Biochemist: The target is acyl carrier protein from Hyphomicrobiales: MTDETTLIPEISDVLESVTNKRVELSPEMNIVNDLGLDSIAVMNFCMALEDRFDISIPLNDMASVVTVADLANTIETLRSNA

The starting nanobody, numbered sequentially rather than by an antibody scheme, is: QVQLQESGGGLVQPGGSLRLSCAASGSISGAAALGWYRQPPGKQREWVATIIAFGLTDYADSVKGRFAISRDNAKNTVYLQMNDLKPEDTAVYYCNADRRGVESWGQGTQVTVSS

This is the structural model for those sequences.
């Protein structure tokens, strides 16, 4: 089952929990450029993702993430391998 | 446990450049803040630069525009490119990783800027 499109709503929920603003995410959005996060929000977002999905995202995997789709795919891969 | 090891320090003339490396043995969380600190002779350790998730960076005012922090996507390695070095940049430079308040520190590498 290709899960990245089913994960995107959950990622939106996590983002809302950190920013207190609802942003409807799409797969092609650039995390740095399109979400308007400052450094504190980025760190909180990453930690909240790890908590929500019960994963640890290695630095090397995180460094490859550019878009929301990349993030969703990374989370699904890590969750499946856990 | 993560162990950090700095390299690339040395003696350099004012106006010169050095690149410091910080290699990690073990897995570093992508949610960690990675950074450089320095301790000048007889002074307290001070923050230099930080890199976090998605490549966002920040710098102390005293080094902004002269130093650049980066990391290698394929390695657990963080770099500090130091340009236009000045005698006041002389210090022991330490690499740091911090996740949720749990810090790891390297042993330090000496940078000496002197003619």
């Amino acid at each position: 089952m290709t899960d990245e499109t089913t994960l995107i709503p959950e990622i939106s929920d996590v983002l809302e929990s950190v920013t207190n603003k609802r942003v409807e995410l799409s797969p092609e959005m650039n995390i740095v450029n399109d979400l308007g996060l400052d450094s504190i929000a980025v760190m909180n977002f990453c930690m909240a993702l790890e908590d929500r999905f019960d994963i640890s995202i290695p630095l090397n995997d995180m460094a490859s993430v550019v878009t929301v789709a990349d993030l969703a795919n990374t989370i699904e891969t890590l969750r499946s391998n856990a | 446990q993560v162990q950090l090891q700095e390299s690339g320090g040395g003696l350099v003339q004012p106006g010169g450049s050095l690149r410091l490396s910080c290699a990690a043995s073990g897995s570093i969380s992508g949610a960690a803040a990675l950074g450089w600190y320095r301790q000048p002779p007889g002074k307290q350790r001070e923050w230099v630069a930080t890199i976090i998730a998605f490549g966002l960076t920040d710098y102390a005012d005293s080094v902004k525009g002269r130093f650049a922090i980066s990391r290698d996507n394929a390695k657990n390695t963080v770099y500090l490119q130091m340009n236009d070095l000045k005698p006041e940049d002389t210090a022991v430079y330490y690499c740091n990783a911090d996740r949720r308040g749990v810090e790891s520190w390297g042993q330090g590498t000496q940078v000496t800027v002197s003619s």

Structural biologist: Structures and outcomes here are computed, so every verdict reflects a prediction, not a measured affinity.

Biochemist: Take the binder mutations G30→I, A31→Y and A33→I in CDR1. G30 makes a backbone hydrogen bond with target I57, while A31 and A33 touch target C46 and M43. Worth it?

Structural biologist: Probably not; predicted binding falls sharply, and no reliable pose emerges. Enlarging three small residues may crowd the target's helix, though their effects can't be separated.

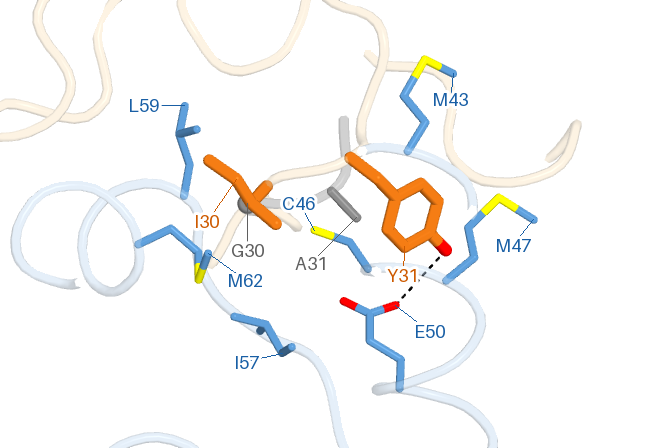
G30→I and A31→Y near target M43, C46 and I57, with old side chains gray, new ones orange and target residues blue. The close-ups each come from a single predicted structure, whose polar contacts are dashed; the discussion ignores those that don't recur across predictions.

Biochemist: In CDR3, R99 forms a salt bridge with target E50. Following R99→L, how does the binder compare with the parent sequence?

Structural biologist: It is predicted to bind comparably, and the parent stays. Leucine finds no lasting contact, so the bridge seems dispensable, perhaps because water competes for those charges.

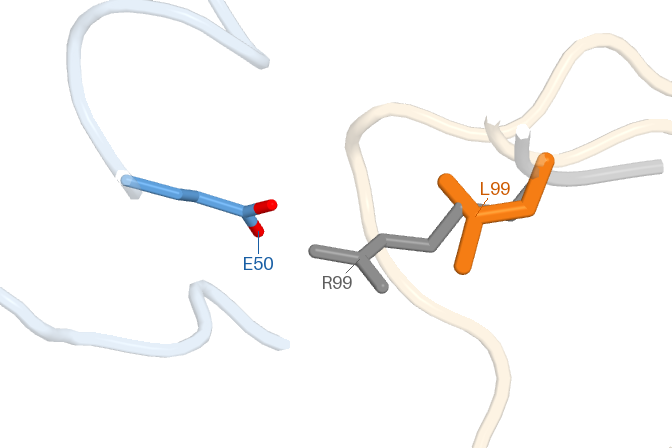
R99→L beside target E50.

Biochemist: Is binding impaired by S29→N, G30→T and L34→D in CDR1? S29 hydrogen-bonds to target E50, G30 pairs with target I57, and L34 grazes target L59.

Structural biologist: Yes, severely in the prediction, with no trustworthy placement. Position 34 usually points into a nanobody's core, so a charge there could unsettle the loop, but the other mutations may contribute.

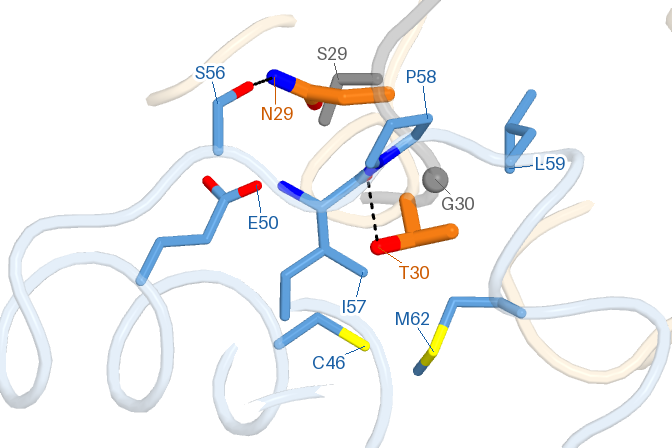
G30→T and S29→N near target E50, I57 and L59.

Biochemist: Is binding preserved with A31→Y alone, where alanine rests against target C46?

Structural biologist: No, predicted binding is greatly reduced, and the complex becomes uncertain. There is probably too little room for a ring against that helix. This mutation could by itself account for the first variant's result.

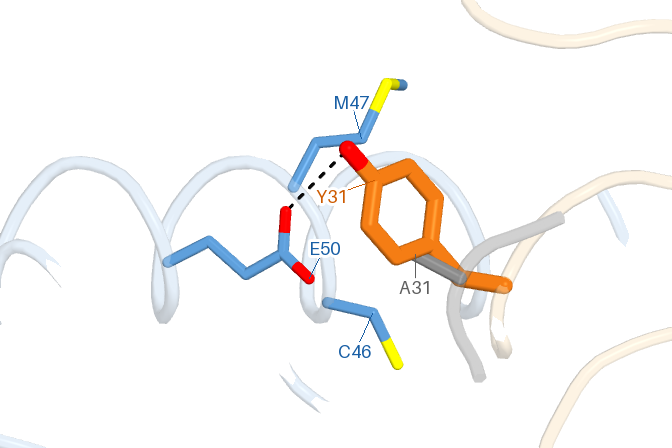
A31→Y near target C46, M47 and E50.

Biochemist: I28 lies against target L59 and hydrogen-bonds to its backbone; G30 and A31 meet target I57 and C46. Is the I28→V, G30→S, A31→W variant predicted to strengthen or weaken binding?

Structural biologist: To weaken it greatly, leaving no dependable pose. Tryptophan is even bulkier than tyrosine, making position 31 my suspect, although it isn't isolated here.

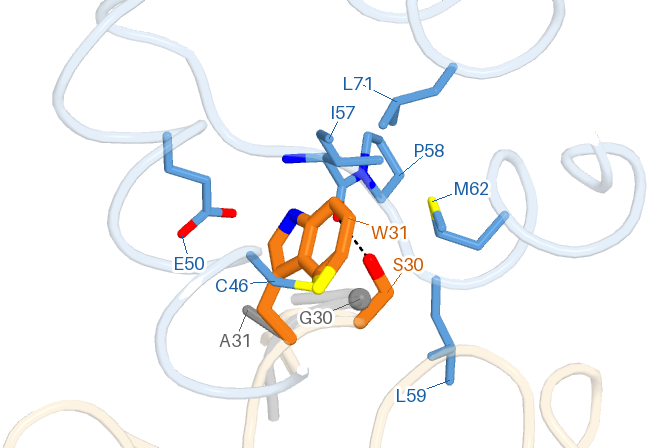
A31→W and G30→S near target C46, E50 and I57.

Biochemist: S29 bonds to target E50. In CDR2, I52 covers target S39, V42 and M43, and F54 nestles among target I31, V32, V42, C46, M62 and V65. Weaker or stronger with S29→R, I52→Y and F54→E?

Structural biologist: Much weaker, by prediction, with no credible docking. Burying glutamate in that greasy pocket would be costly, and tyrosine may crowd the helix, but neither can be singled out.

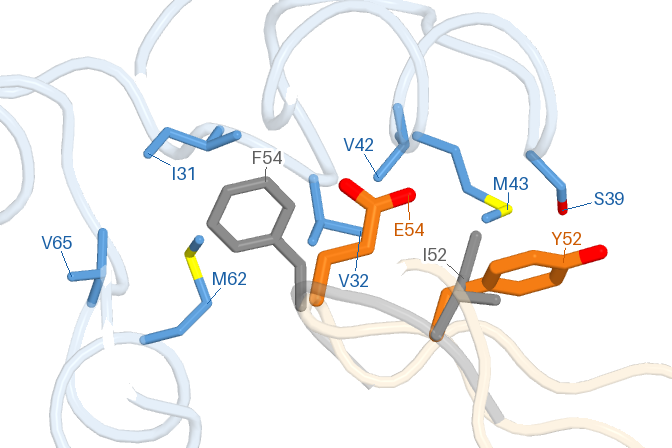
F54→E and I52→Y laid onto the parent's pose, near target I31, V42, M43 and M62.

Biochemist: What about S29→N, G30→R and F54→S, replacing the partners of target E50, I57 and that pocket? Worth it?

Structural biologist: Probably not; a steep loss is predicted, and the binder's position is unresolved. Serine would leave the pocket largely empty, though the CDR1 mutations could matter too.

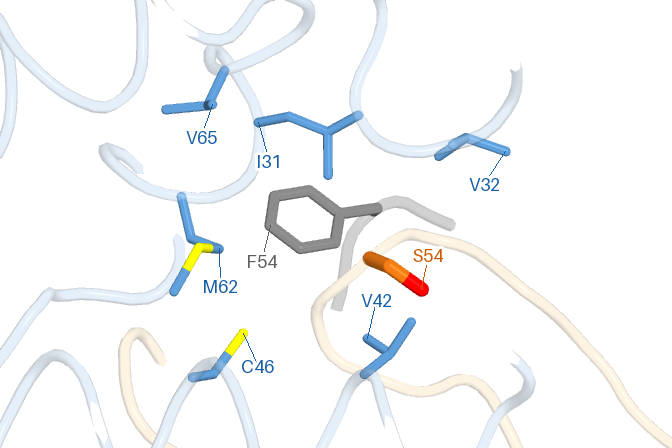
F54→S laid onto the parent's pose, among target I31, V32, V42, C46, M62 and V65.

Biochemist: Following just F54→Y, at the ring surrounded by target residues such as V42 and M62, how does the binder compare with the parent sequence?

Structural biologist: It is predicted to bind far worse, without a convincing pose. Only a hydroxyl is added, which suggests that the pocket lacks either room or a hydrogen-bond partner for it.

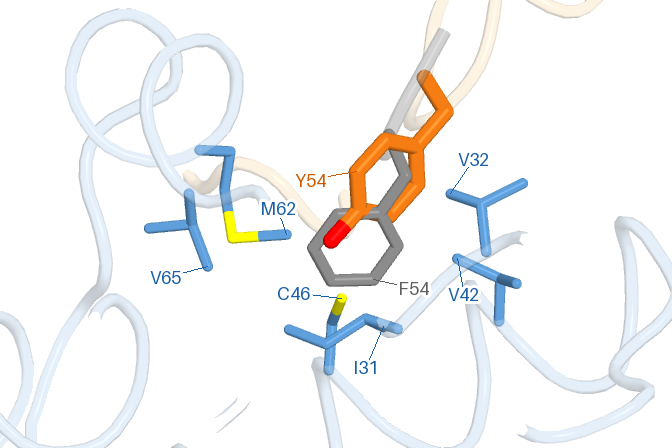
F54→Y among target I31, V32, V42, C46, M62 and V65.

Biochemist: Is binding impaired by G30→M? The glycine offers only its backbone hydrogen bond to target I57.

Structural biologist: Not at all; predicted binding is enhanced, and this becomes the parent sequence. Methionine keeps that bond and reaches target C46, I57 and M62, probably filling vacant hydrophobic space with its flexible chain. Binder A31 gains target M47 and framework N73 gains target L59, while F54 loses target V65. The earlier substitutions at 30 all came with other mutations, so their own effects remain unknown.

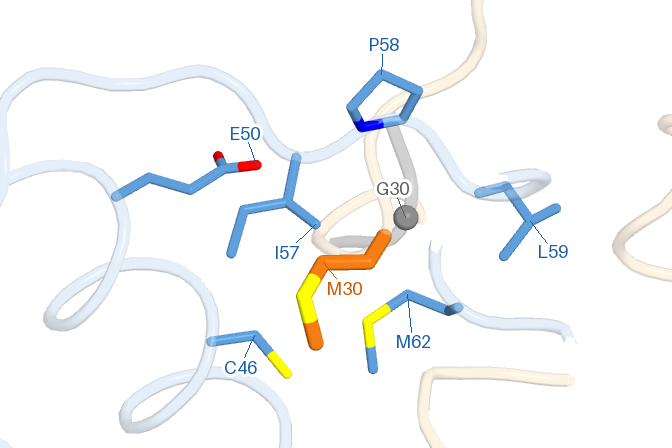
G30→M near target C46, I57 and M62.

Biochemist: Is binding preserved in the I28→W, A31→H, L34→Y variant? I28 and, faintly, L34 touch target L59; A31 now meets target C46 and M47.

Structural biologist: No, it drops heavily in the prediction, and no pose is well supported. Another ring at 31 fits the crowding explanation, but all three residues grow.

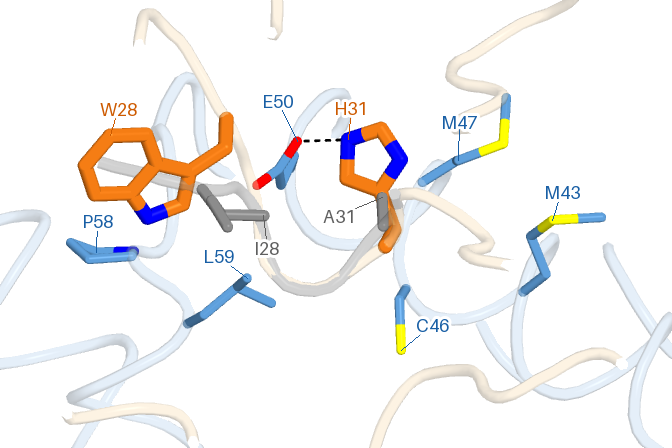
A31→H and I28→W near target C46, M47 and L59.

Biochemist: A32 skims target M43, I52 contacts target S39, V42 and M43, and L56 in CDR2 touches target V42. Are A32→F, I52→V and L56→I predicted to strengthen or weaken binding?

Structural biologist: To strengthen it, and all three carry forward. V52 retains its partners, I56 adds target S39, and F32 has no consistent target contact. Binder M30 extends to target L49 and E50, though F54 loses target V32 and R100 loses a hydrogen bond to target M47. The loops may settle more snugly, but no single mutation earns the credit.

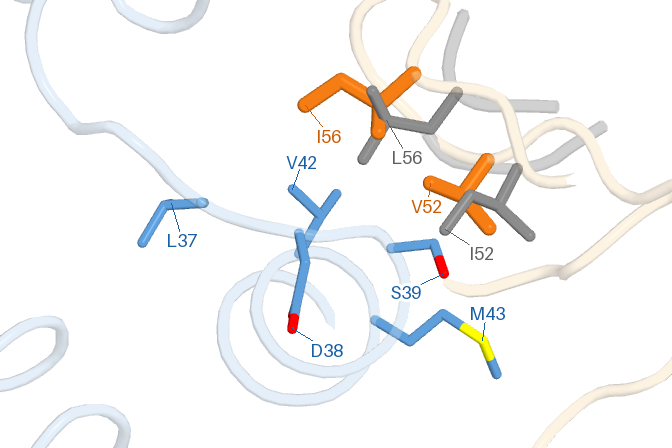
I52→V and L56→I near target S39, V42 and M43.

Biochemist: Weaker or stronger with A31→M, V52→L and F54→Y? Currently A31 touches target C46 and M47, V52 target S39, V42 and M43, and F54 target I31, V42 and M62.

Structural biologist: Predicted to be much weaker, with no reliable arrangement. F54→Y was already damaging alone, so this says little about the other two.

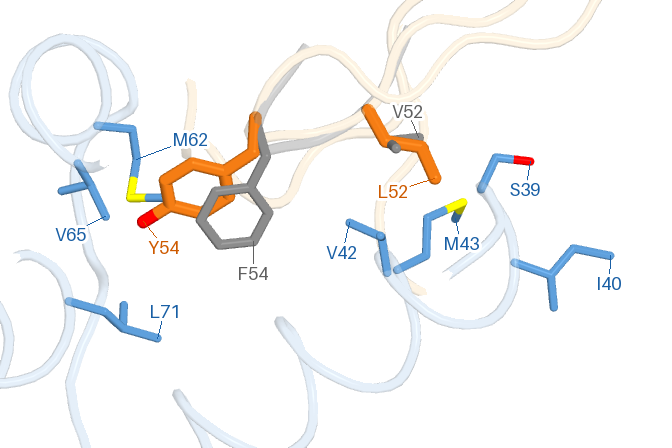
F54→Y and V52→L laid onto the parent's pose, near target V42, M43 and M62.

Biochemist: Consider L34→I, I56→R and R100→F. L34 brushes target L59, I56 lies on target S39 and V42, and R100 in CDR3 leans on target M47 while salt-bridging to target D51. Worth it?

Structural biologist: Not for binding; little change is expected, so the parent stays. I34 still only brushes L59. R56 contacts target D38 and hydrogen-bonds to S39, while F100 trades the salt bridge for packing against target M43, N44 and M47. Gains and losses may cancel.

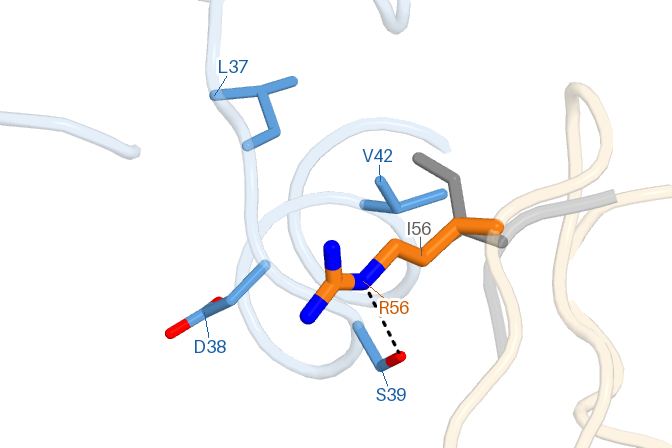
I56→R near target L37, D38, S39 and V42.

Biochemist: I28 holds target L59, T50 in CDR2 has no regular partner, and R99 pairs with target E50. Following I28→L, T50→L and R99→Y, how does the binder compare with the parent sequence?

Structural biologist: It is predicted to bind better and becomes the new parent. L28 keeps both the packing and the backbone bond, while L50 and Y99 only graze target S39 and E50. Binder F54 gains target F45, and R100 recovers its hydrogen bond to the backbone of target M47. The mutated residues' own contacts don't explain the gain; it may be indirect.

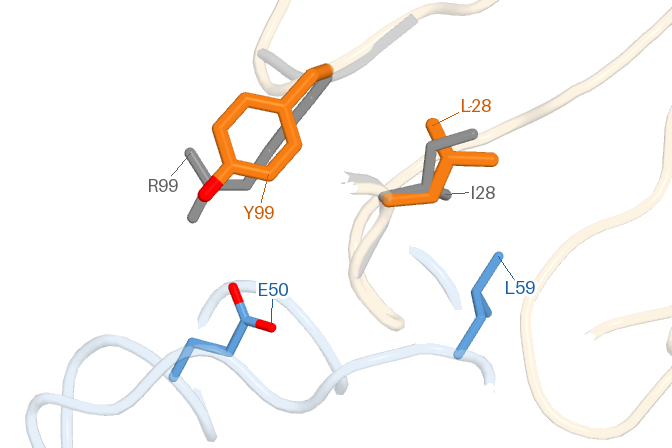
I28→L and R99→Y near target L59 and E50.

Biochemist: Is binding impaired by A53→M? That CDR2 alanine lightly touches target V42 and C46.

Structural biologist: Yes, markedly, according to the prediction. Methionine reaches target C46, I57, L59 and M62, overlapping the patch binder M30 uses. CDR1 appears displaced: L28 loses its hold on target L59, and S29 takes over that backbone bond while losing target E50. The added contacts probably come at the expense of a better fit.

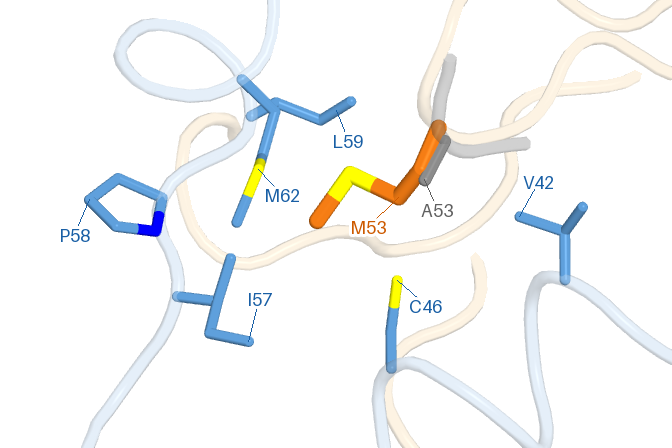
A53→M near target C46, I57, L59 and M62.

Biochemist: Is binding preserved with the reversal L28→I, where leucine packs against and backbone-bonds to target L59?

Structural biologist: Yes, essentially preserved in the prediction, and the parent keeps leucine. Isoleucine makes the same contacts; Y99 gains a hydrogen bond to target E50 as M30 loses touch with it. Either isomer seems to fit, suggesting the earlier gain owed little to I28→L.

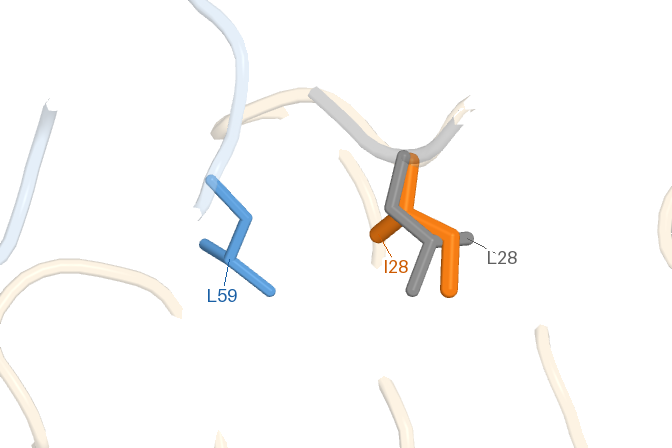
L28→I beside target L59.

Biochemist: L28 contacts target L59, A31 target C46 and M47, and D58 in CDR2 just reaches target S39. Are L28→F, A31→L and D58→N predicted to strengthen or weaken binding?

Structural biologist: To weaken it considerably. F28 and N58 retain the old contacts, and L31 spreads onto target M43 and E50. However, binder S29 loses its bond to target E50, A33 loses M43, and F54 loses F45. Leucine at 31 may wedge the surfaces apart, though it isn't tested alone.

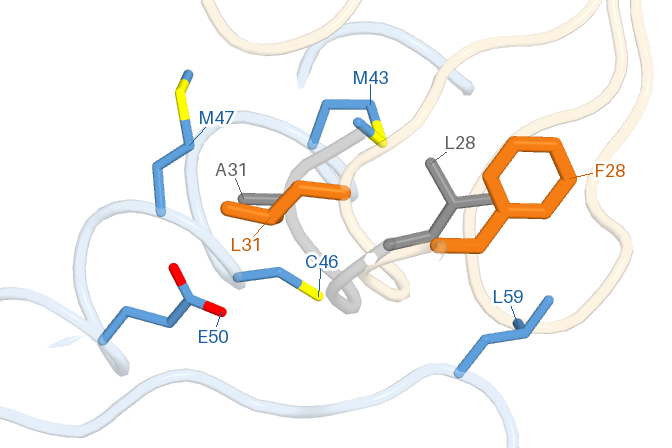
A31→L and L28→F near target M43, C46, M47, E50 and L59.

Biochemist: Which design is best overall, and what does this target want?

Structural biologist: The best carries I28→L, G30→M, A32→F, T50→L, I52→V, L56→I and R99→Y. Its modelled interface is confident, and its predicted binding is far better than the start's: QVQLQESGGGLVQPGGSLRLSCAASGSLSMAFALGWYRQPPGKQREWVALIVAFGITDYADSVKGRFAISRDNAKNTVYLQMNDLKPEDTAVYYCNADYRGVESWGQGTQVTVSS

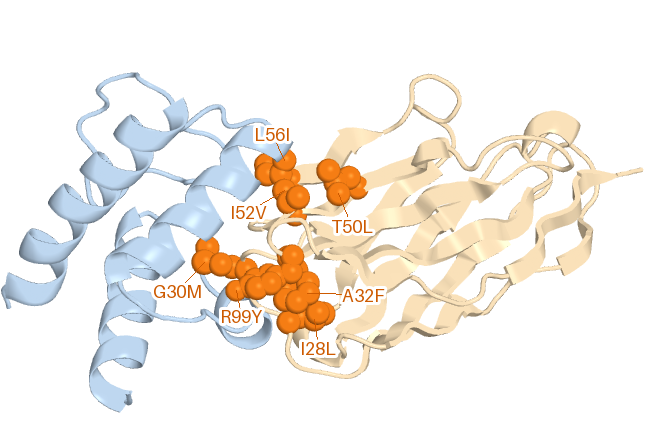
The final complex, with the target pale blue, the binder pale orange and side chains that differ from the start as orange spheres.

Structural biologist: The predictions favor close hydrophobic packing by CDR1 and CDR2. Keep binder F54 in the pocket formed by target I31, V42, F45, C46 and M62, and methionine at 30 against target C46, L49, I57 and M62. Leucine or isoleucine suits 28, and the backbone bonds from 28 and 30 to target L59 and I57 are worth retaining. Medium-sized aliphatic residues at 52 and 56 cover target S39 and V42, and binder A33 rests on target M43.

Binder S29 and R100 supply polar contacts to target E50 and D51, although the salt bridges from 99 and 100 appear replaceable. Keep alanine at 31 and 53, since every enlargement tried there comes with a large predicted loss, even when it adds contacts. Avoid polar groups at 54, including tyrosine's single hydroxyl.